# Reading an antibody interface on transcription elongation factor A protein 1-like

A lysine projects from a helix of transcription elongation factor A protein 1-like, and the starting antibody Fv meets it twice over, with nonpolar side chains along its stem and acidic ones at its charged tip. All structures and binding outcomes here are computed, not measured.

Target: MAKNQEVEYIAKKLDKMVHKKNTDGALDLLRELKNIKMSLETLQSTRVGMSVNAVRKHSSEEEVQTLAKVLIKSWKKLLDGAEGKPEEKEKKNEDSPVRSSSTSKGSDSTEKRSVAH

Starting Fv: VH: QVQLVQSGAEVKKPGASVKVSCKASGYTFTNHILNWVRQATGQGLEWMGWMLTDTGLTGYAQKFQGRVTMTRNTSISTAYMELSSLRSEDTAVYYCARELPVLVSGDYDAMDVWGQGTTVTVSS VL: QSVLTQPPSVSAAPGQKVTISCSGSSSNIGKNDVYWYQQLPGTAPKLLIYSNNKRPSGIPDRFSGSKSGTSATLGITGLQTGDEADYYCGTGDPSFGPEVVFGGGTKLTVL

That lysine is K57, surrounded by VH I33, VH W50, VH E99 and VH D109. Antibody residues carry a VH or VL label, and unlabelled residues belong to the target. Numbering is sequential along each chain.

## 1. VH I33F/W50Y

With VH I33F/W50Y, binding is expected to increase over the starting baseline. VH F33 keeps the isoleucine's contact with K57 and spreads its broader ring over M50 and A54. VH Y50 also stays against K57 and adds a hydrogen bond to H58. Either mutation could be responsible, and both enter the baseline.

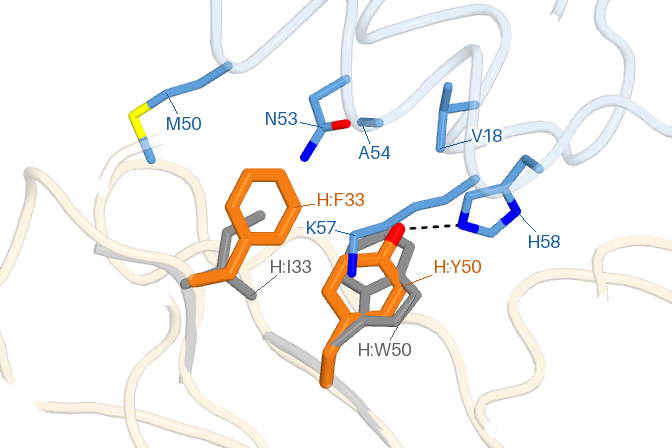
VH I33F/W50Y near M50, A54, K57 and H58, with old side chains gray, new ones orange and target residues blue. Here and below, any dashes link polar atoms that lie close in one sampled model; the text follows the consensus of the predictions, so the two can differ.

## 2. VH G59E/D109Q

Against the baseline, VH G59E/D109Q loses on predicted affinity. Where glycine only grazed H58, VH E59 hydrogen-bonds to it and pairs with K21. However, VH Y50 lets go of H58, and neutral VH Q109 gives up the salt bridges to R56 and K57. The losses seem to outweigh the gains, though neither mutation can be singled out.

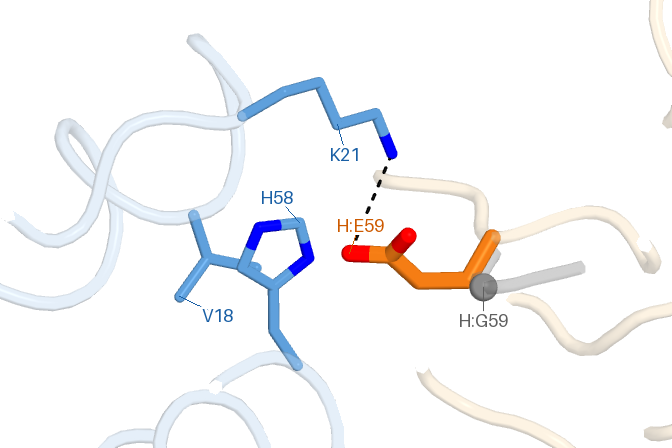
VH G59E beside V18, K21 and H58.

## 3. VH E99D/L103I with VL R55K

The VH E99D/L103I variant with VL R55K is predicted to perform far worse than the baseline. Beforehand, VH E99 pairs with K57, VH L103 rests against L43 and W75, and VL R55 has no stable contact. The variant cannot be placed reliably, so contacts offer no explanation. A shorter acid or a differently branched side chain may fit poorly despite its similar chemistry.

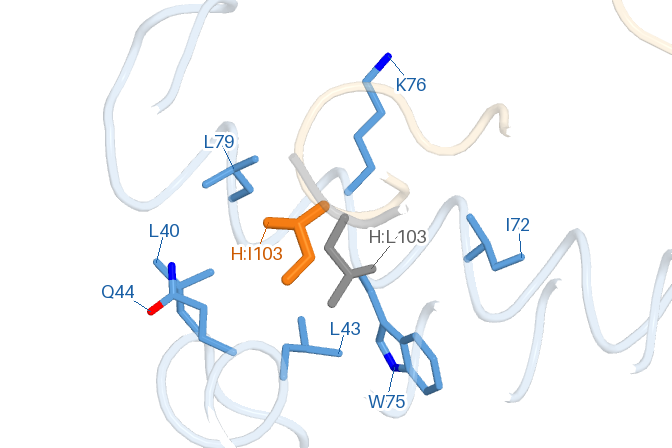
VH L103I among L43, I72, W75 and L79.

## 4. VL P98I

With VL P98I, binding is expected to fall far below the baseline. Isoleucine touches K57 and H58 as proline did, but the pose shifts: VH F33 leaves A54, VH L103 leaves W75, and VL K31 loses its hydrogen bond to Q65. Proline restricts the backbone, so its value may lie in shaping CDR-L3.

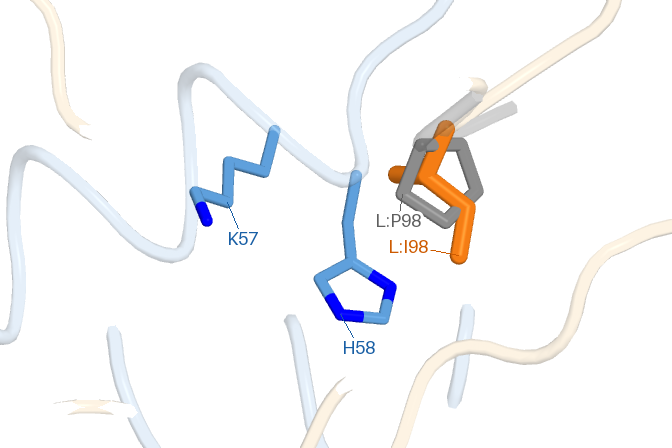
VL P98I next to K57 and H58.

## 5. VH Y50Q with VL G97D

Against the baseline, VH Y50Q with VL G97D loses on computed affinity. Glutamine hydrogen-bonds to K57 but drops the tyrosine's hold on H58. VL G97 only brushed K57, and the aspartate finds no steady partner. Removing an aromatic face or a flexible glycine could each be costly.

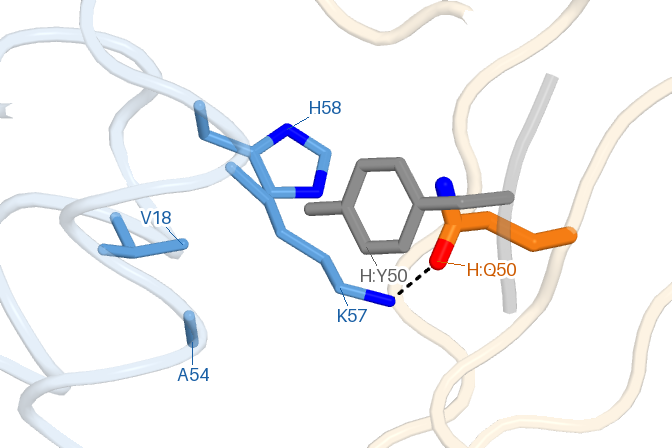
VH Y50Q near V18, A54, K57 and H58.

## 6. VH D109N with VL K31Q

VH D109N with VL K31Q is modelled to perform on par with the baseline, which stays unchanged. Asparagine forfeits the salt bridges to R56 and K57. VL Q31 loses the hydrogen bond to Q65 but retains the backbone bond to K69. Attractive-looking polar contacts can apparently be dispensable, perhaps because water solvates those groups nearly as well.

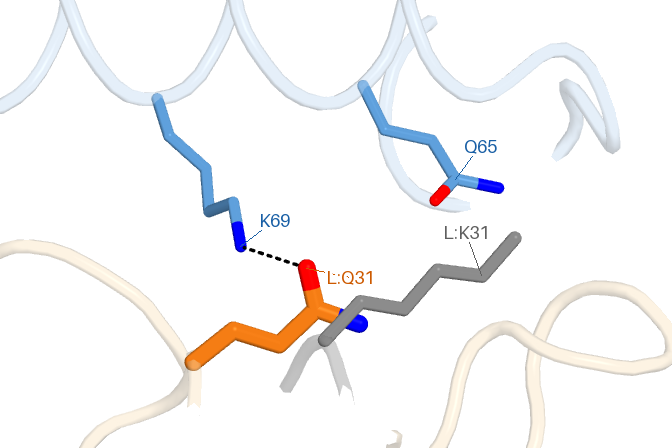
VL K31Q beside Q65 and K69.

## 7. VH F33I/L52K

With VH F33I/L52K, binding is expected to stay level, and the baseline holds. VH K52 keeps the leucine's contact with M50 and adds a salt bridge to D15. VH I33 only skims the surface that phenylalanine covered. A tie like this can mean neutral mutations or opposing effects that cancel.

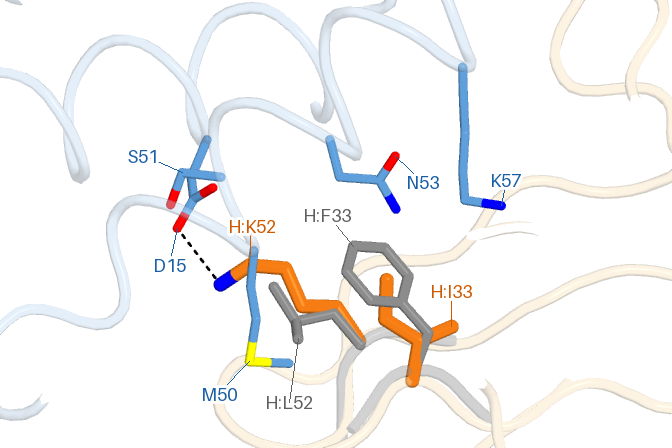
VH F33I/L52K near D15, M50, N53 and K57.

## 8. VH L52K

Against the baseline, VH L52K alone wins on predicted affinity by a wide margin and is carried forward. Lysine seems to suit this spot because its stem lies along M50 and S51 while its charge pairs with D15, which leucine cannot do. The gain comes even though VH D54 loses its salt bridge to R47. This variant differs from the previous one only at VH 33, so it also shows that phenylalanine is favored there over isoleucine.

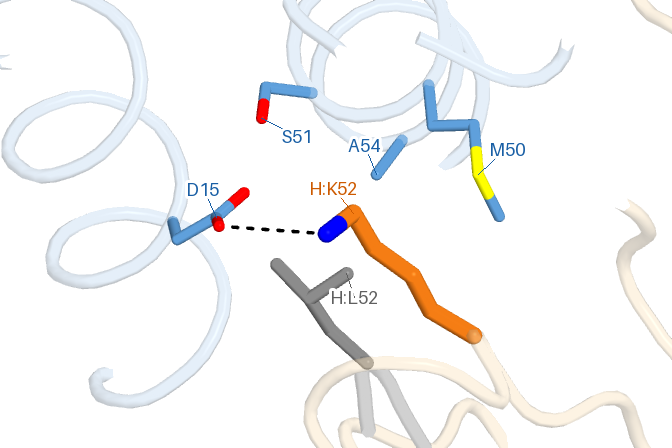
VH L52K among D15, M50, S51 and A54.

## 9. VH L57F/D107P with VL S57L

VH L57F/D107P with VL S57L is predicted to perform on par with the baseline and is not kept. VH F57 retains D15 and H19 but loses V18. VH P107 replaces an unengaged aspartate, making a backbone hydrogen bond to R56 and touching K69, I72 and K73. VL 57 remains out of steady contact. A busier interface need not be a better one.

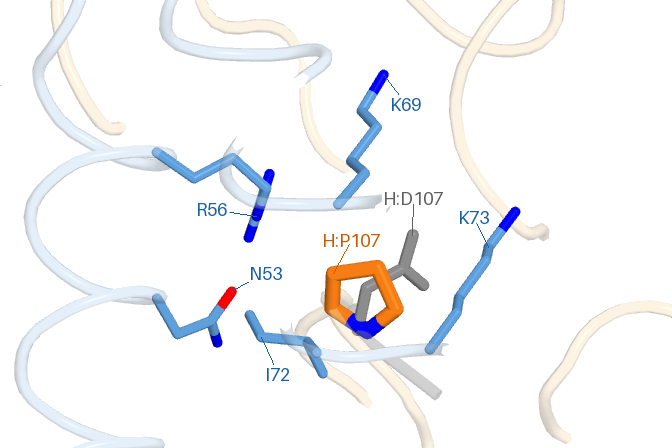
VH D107P near R56, K69, I72 and K73.

## 10. VH F33I/V102Y

With VH F33I/V102Y, binding is expected to drop sharply from the baseline. Isoleucine again surrenders the close fit along M50, N53, A54 and K57. VH Y102 keeps I72 and trades N53 for G49 and M50. Losing the phenylalanine probably explains at least part of the drop, leaving the tyrosine's effect unresolved.

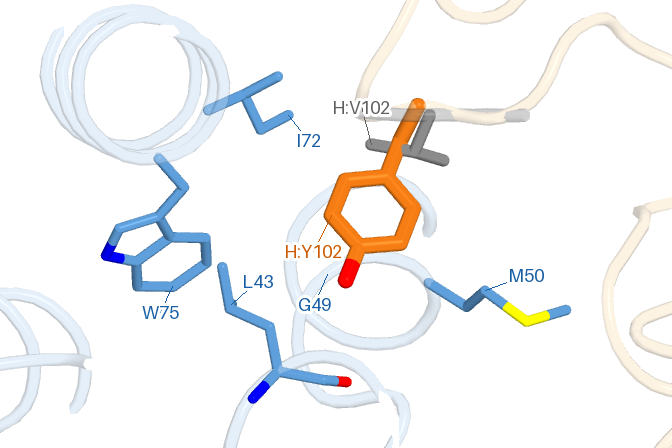
VH V102Y beside G49, M50, I72 and W75.

## 11. VH Y50A/L57F/E99T

Against the baseline, VH Y50A/L57F/E99T loses heavily on predicted affinity. Alanine no longer reaches K57 or H58, threonine cannot replace the salt bridge to K57, and VH F33 slips off that lysine too. VH F57 touches D15 and H19 as in the tied variant 9, so the dismantled surroundings of K57 are the likelier cause.

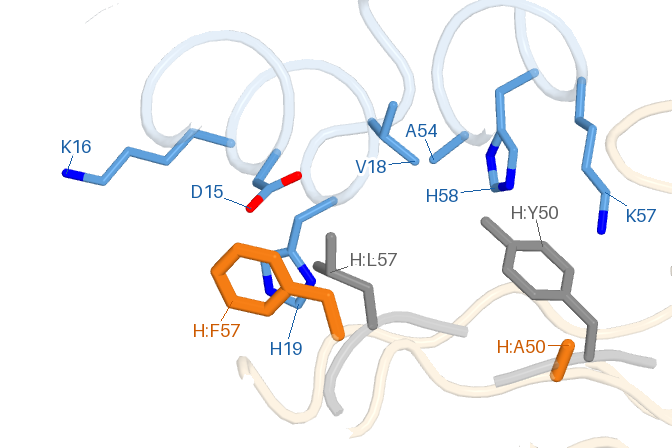
VH Y50A/L57F near D15, H19, K57 and H58.

## 12. VH T30Y/Y50W/Y108S

VH T30Y/Y50W/Y108S is predicted to perform better than the baseline and replaces it. VH Y30 lies against R47 where threonine made hydrogen bonds. VH W50 covers A54 and K57 but releases H58, and VH S108 gives up contact with R56 and K69. Meanwhile, VH D54 regains its salt bridge to R47, and VH D107 gains a backbone hydrogen bond to R56. The benefit may come from this resettling, with no single mutation isolated.

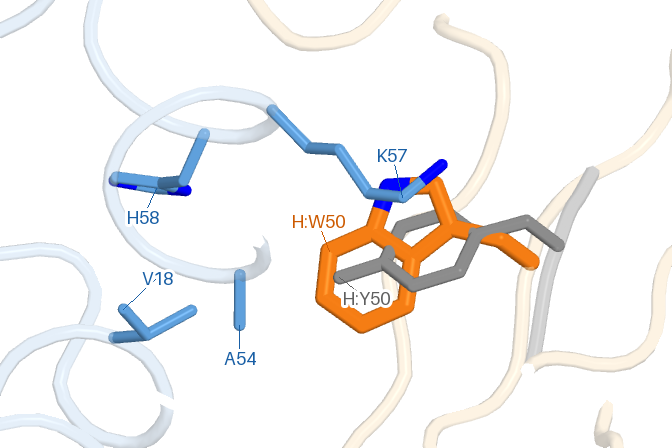
VH Y50W near V18, A54, K57 and H58.

## 13. VH F33P/K52N/D109Y

With VH F33P/K52N/D109Y, binding is expected to decrease greatly from the baseline. VH P33 and VH N52 each retain only M50, and VH Y109 leans on K57 without the aspartate's salt bridges. Earlier variants point to the missing ring at VH 33 and the broken pairing with D15 as probable causes.

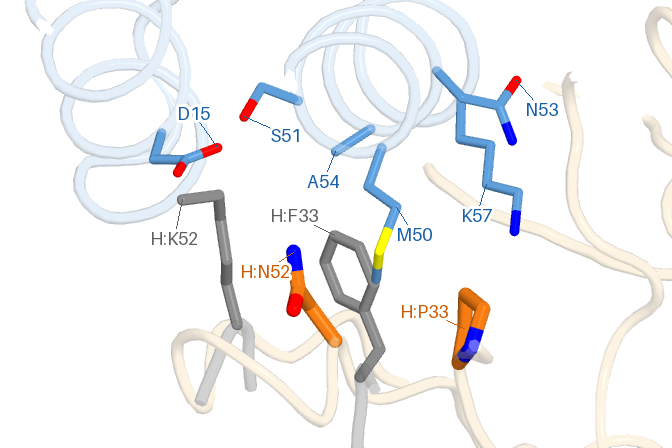
VH F33P/K52N among D15, M50, A54 and K57.

## 14. VH D107Y

Against the baseline, VH D107Y ties on predicted affinity and is not adopted. Tyrosine preserves the backbone hydrogen bond to R56 and still lies against R56 and K69, exchanging the K69 salt bridge for contact with K73. A bond made through the backbone may explain this tolerance.

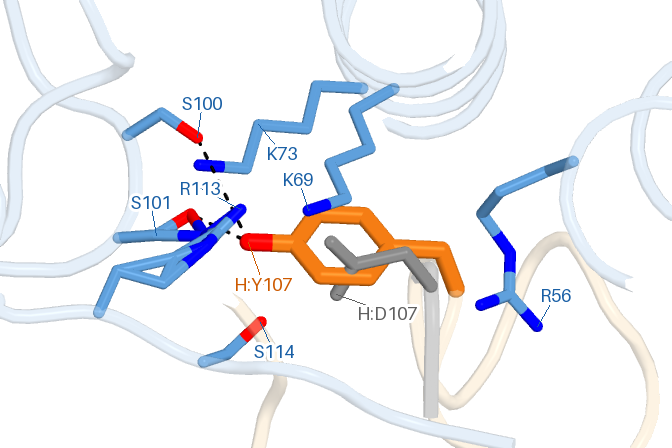
VH D107Y beside R56, K69 and K73.

## What this target wants

The best design is variant 12, predicted to bind far better than the start. Its net mutations are VH T30Y/I33F/L52K/Y108S, since VH 50 has returned to tryptophan.

Final Fv: VH: QVQLVQSGAEVKKPGASVKVSCKASGYTFYNHFLNWVRQATGQGLEWMGWMKTDTGLTGYAQKFQGRVTMTRNTSISTAYMELSSLRSEDTAVYYCARELPVLVSGDSDAMDVWGQGTTVTVSS VL: QSVLTQPPSVSAAPGQKVTISCSGSSSNIGKNDVYWYQQLPGTAPKLLIYSNNKRPSGIPDRFSGSKSGTSATLGITGLQTGDEADYYCGTGDPSFGPEVVFGGGTKLTVL

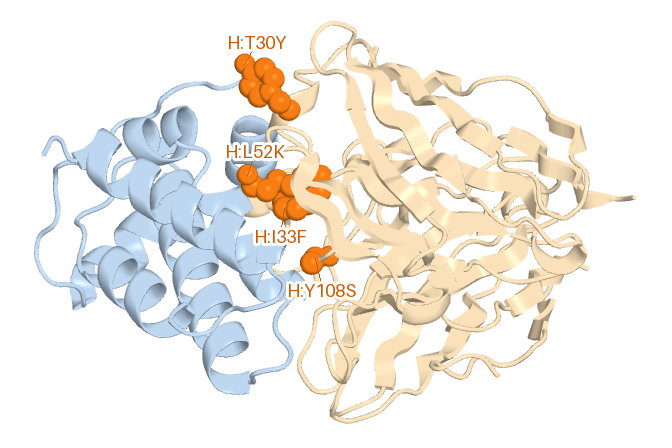
The final complex, with the target pale blue, the binder pale orange and side chains that differ from the start as orange spheres.

The predictions most clearly favor phenylalanine at VH 33, covering the helix from M50 to K57, lysine at VH 52 to pair with D15, and proline at VL 98. Evidence from combined mutations also supports an aromatic ring at VH 50 and glutamate at VH 99 around K57 and, more tentatively, leucine at VH 103 against L43 and W75.

VH 107 accepts varied side chains, and the charge at VH 109 appears optional in at least one setting. The changes to avoid are shrinking the rings around K57, leaving D15 without its partner and replacing the CDR-L3 proline.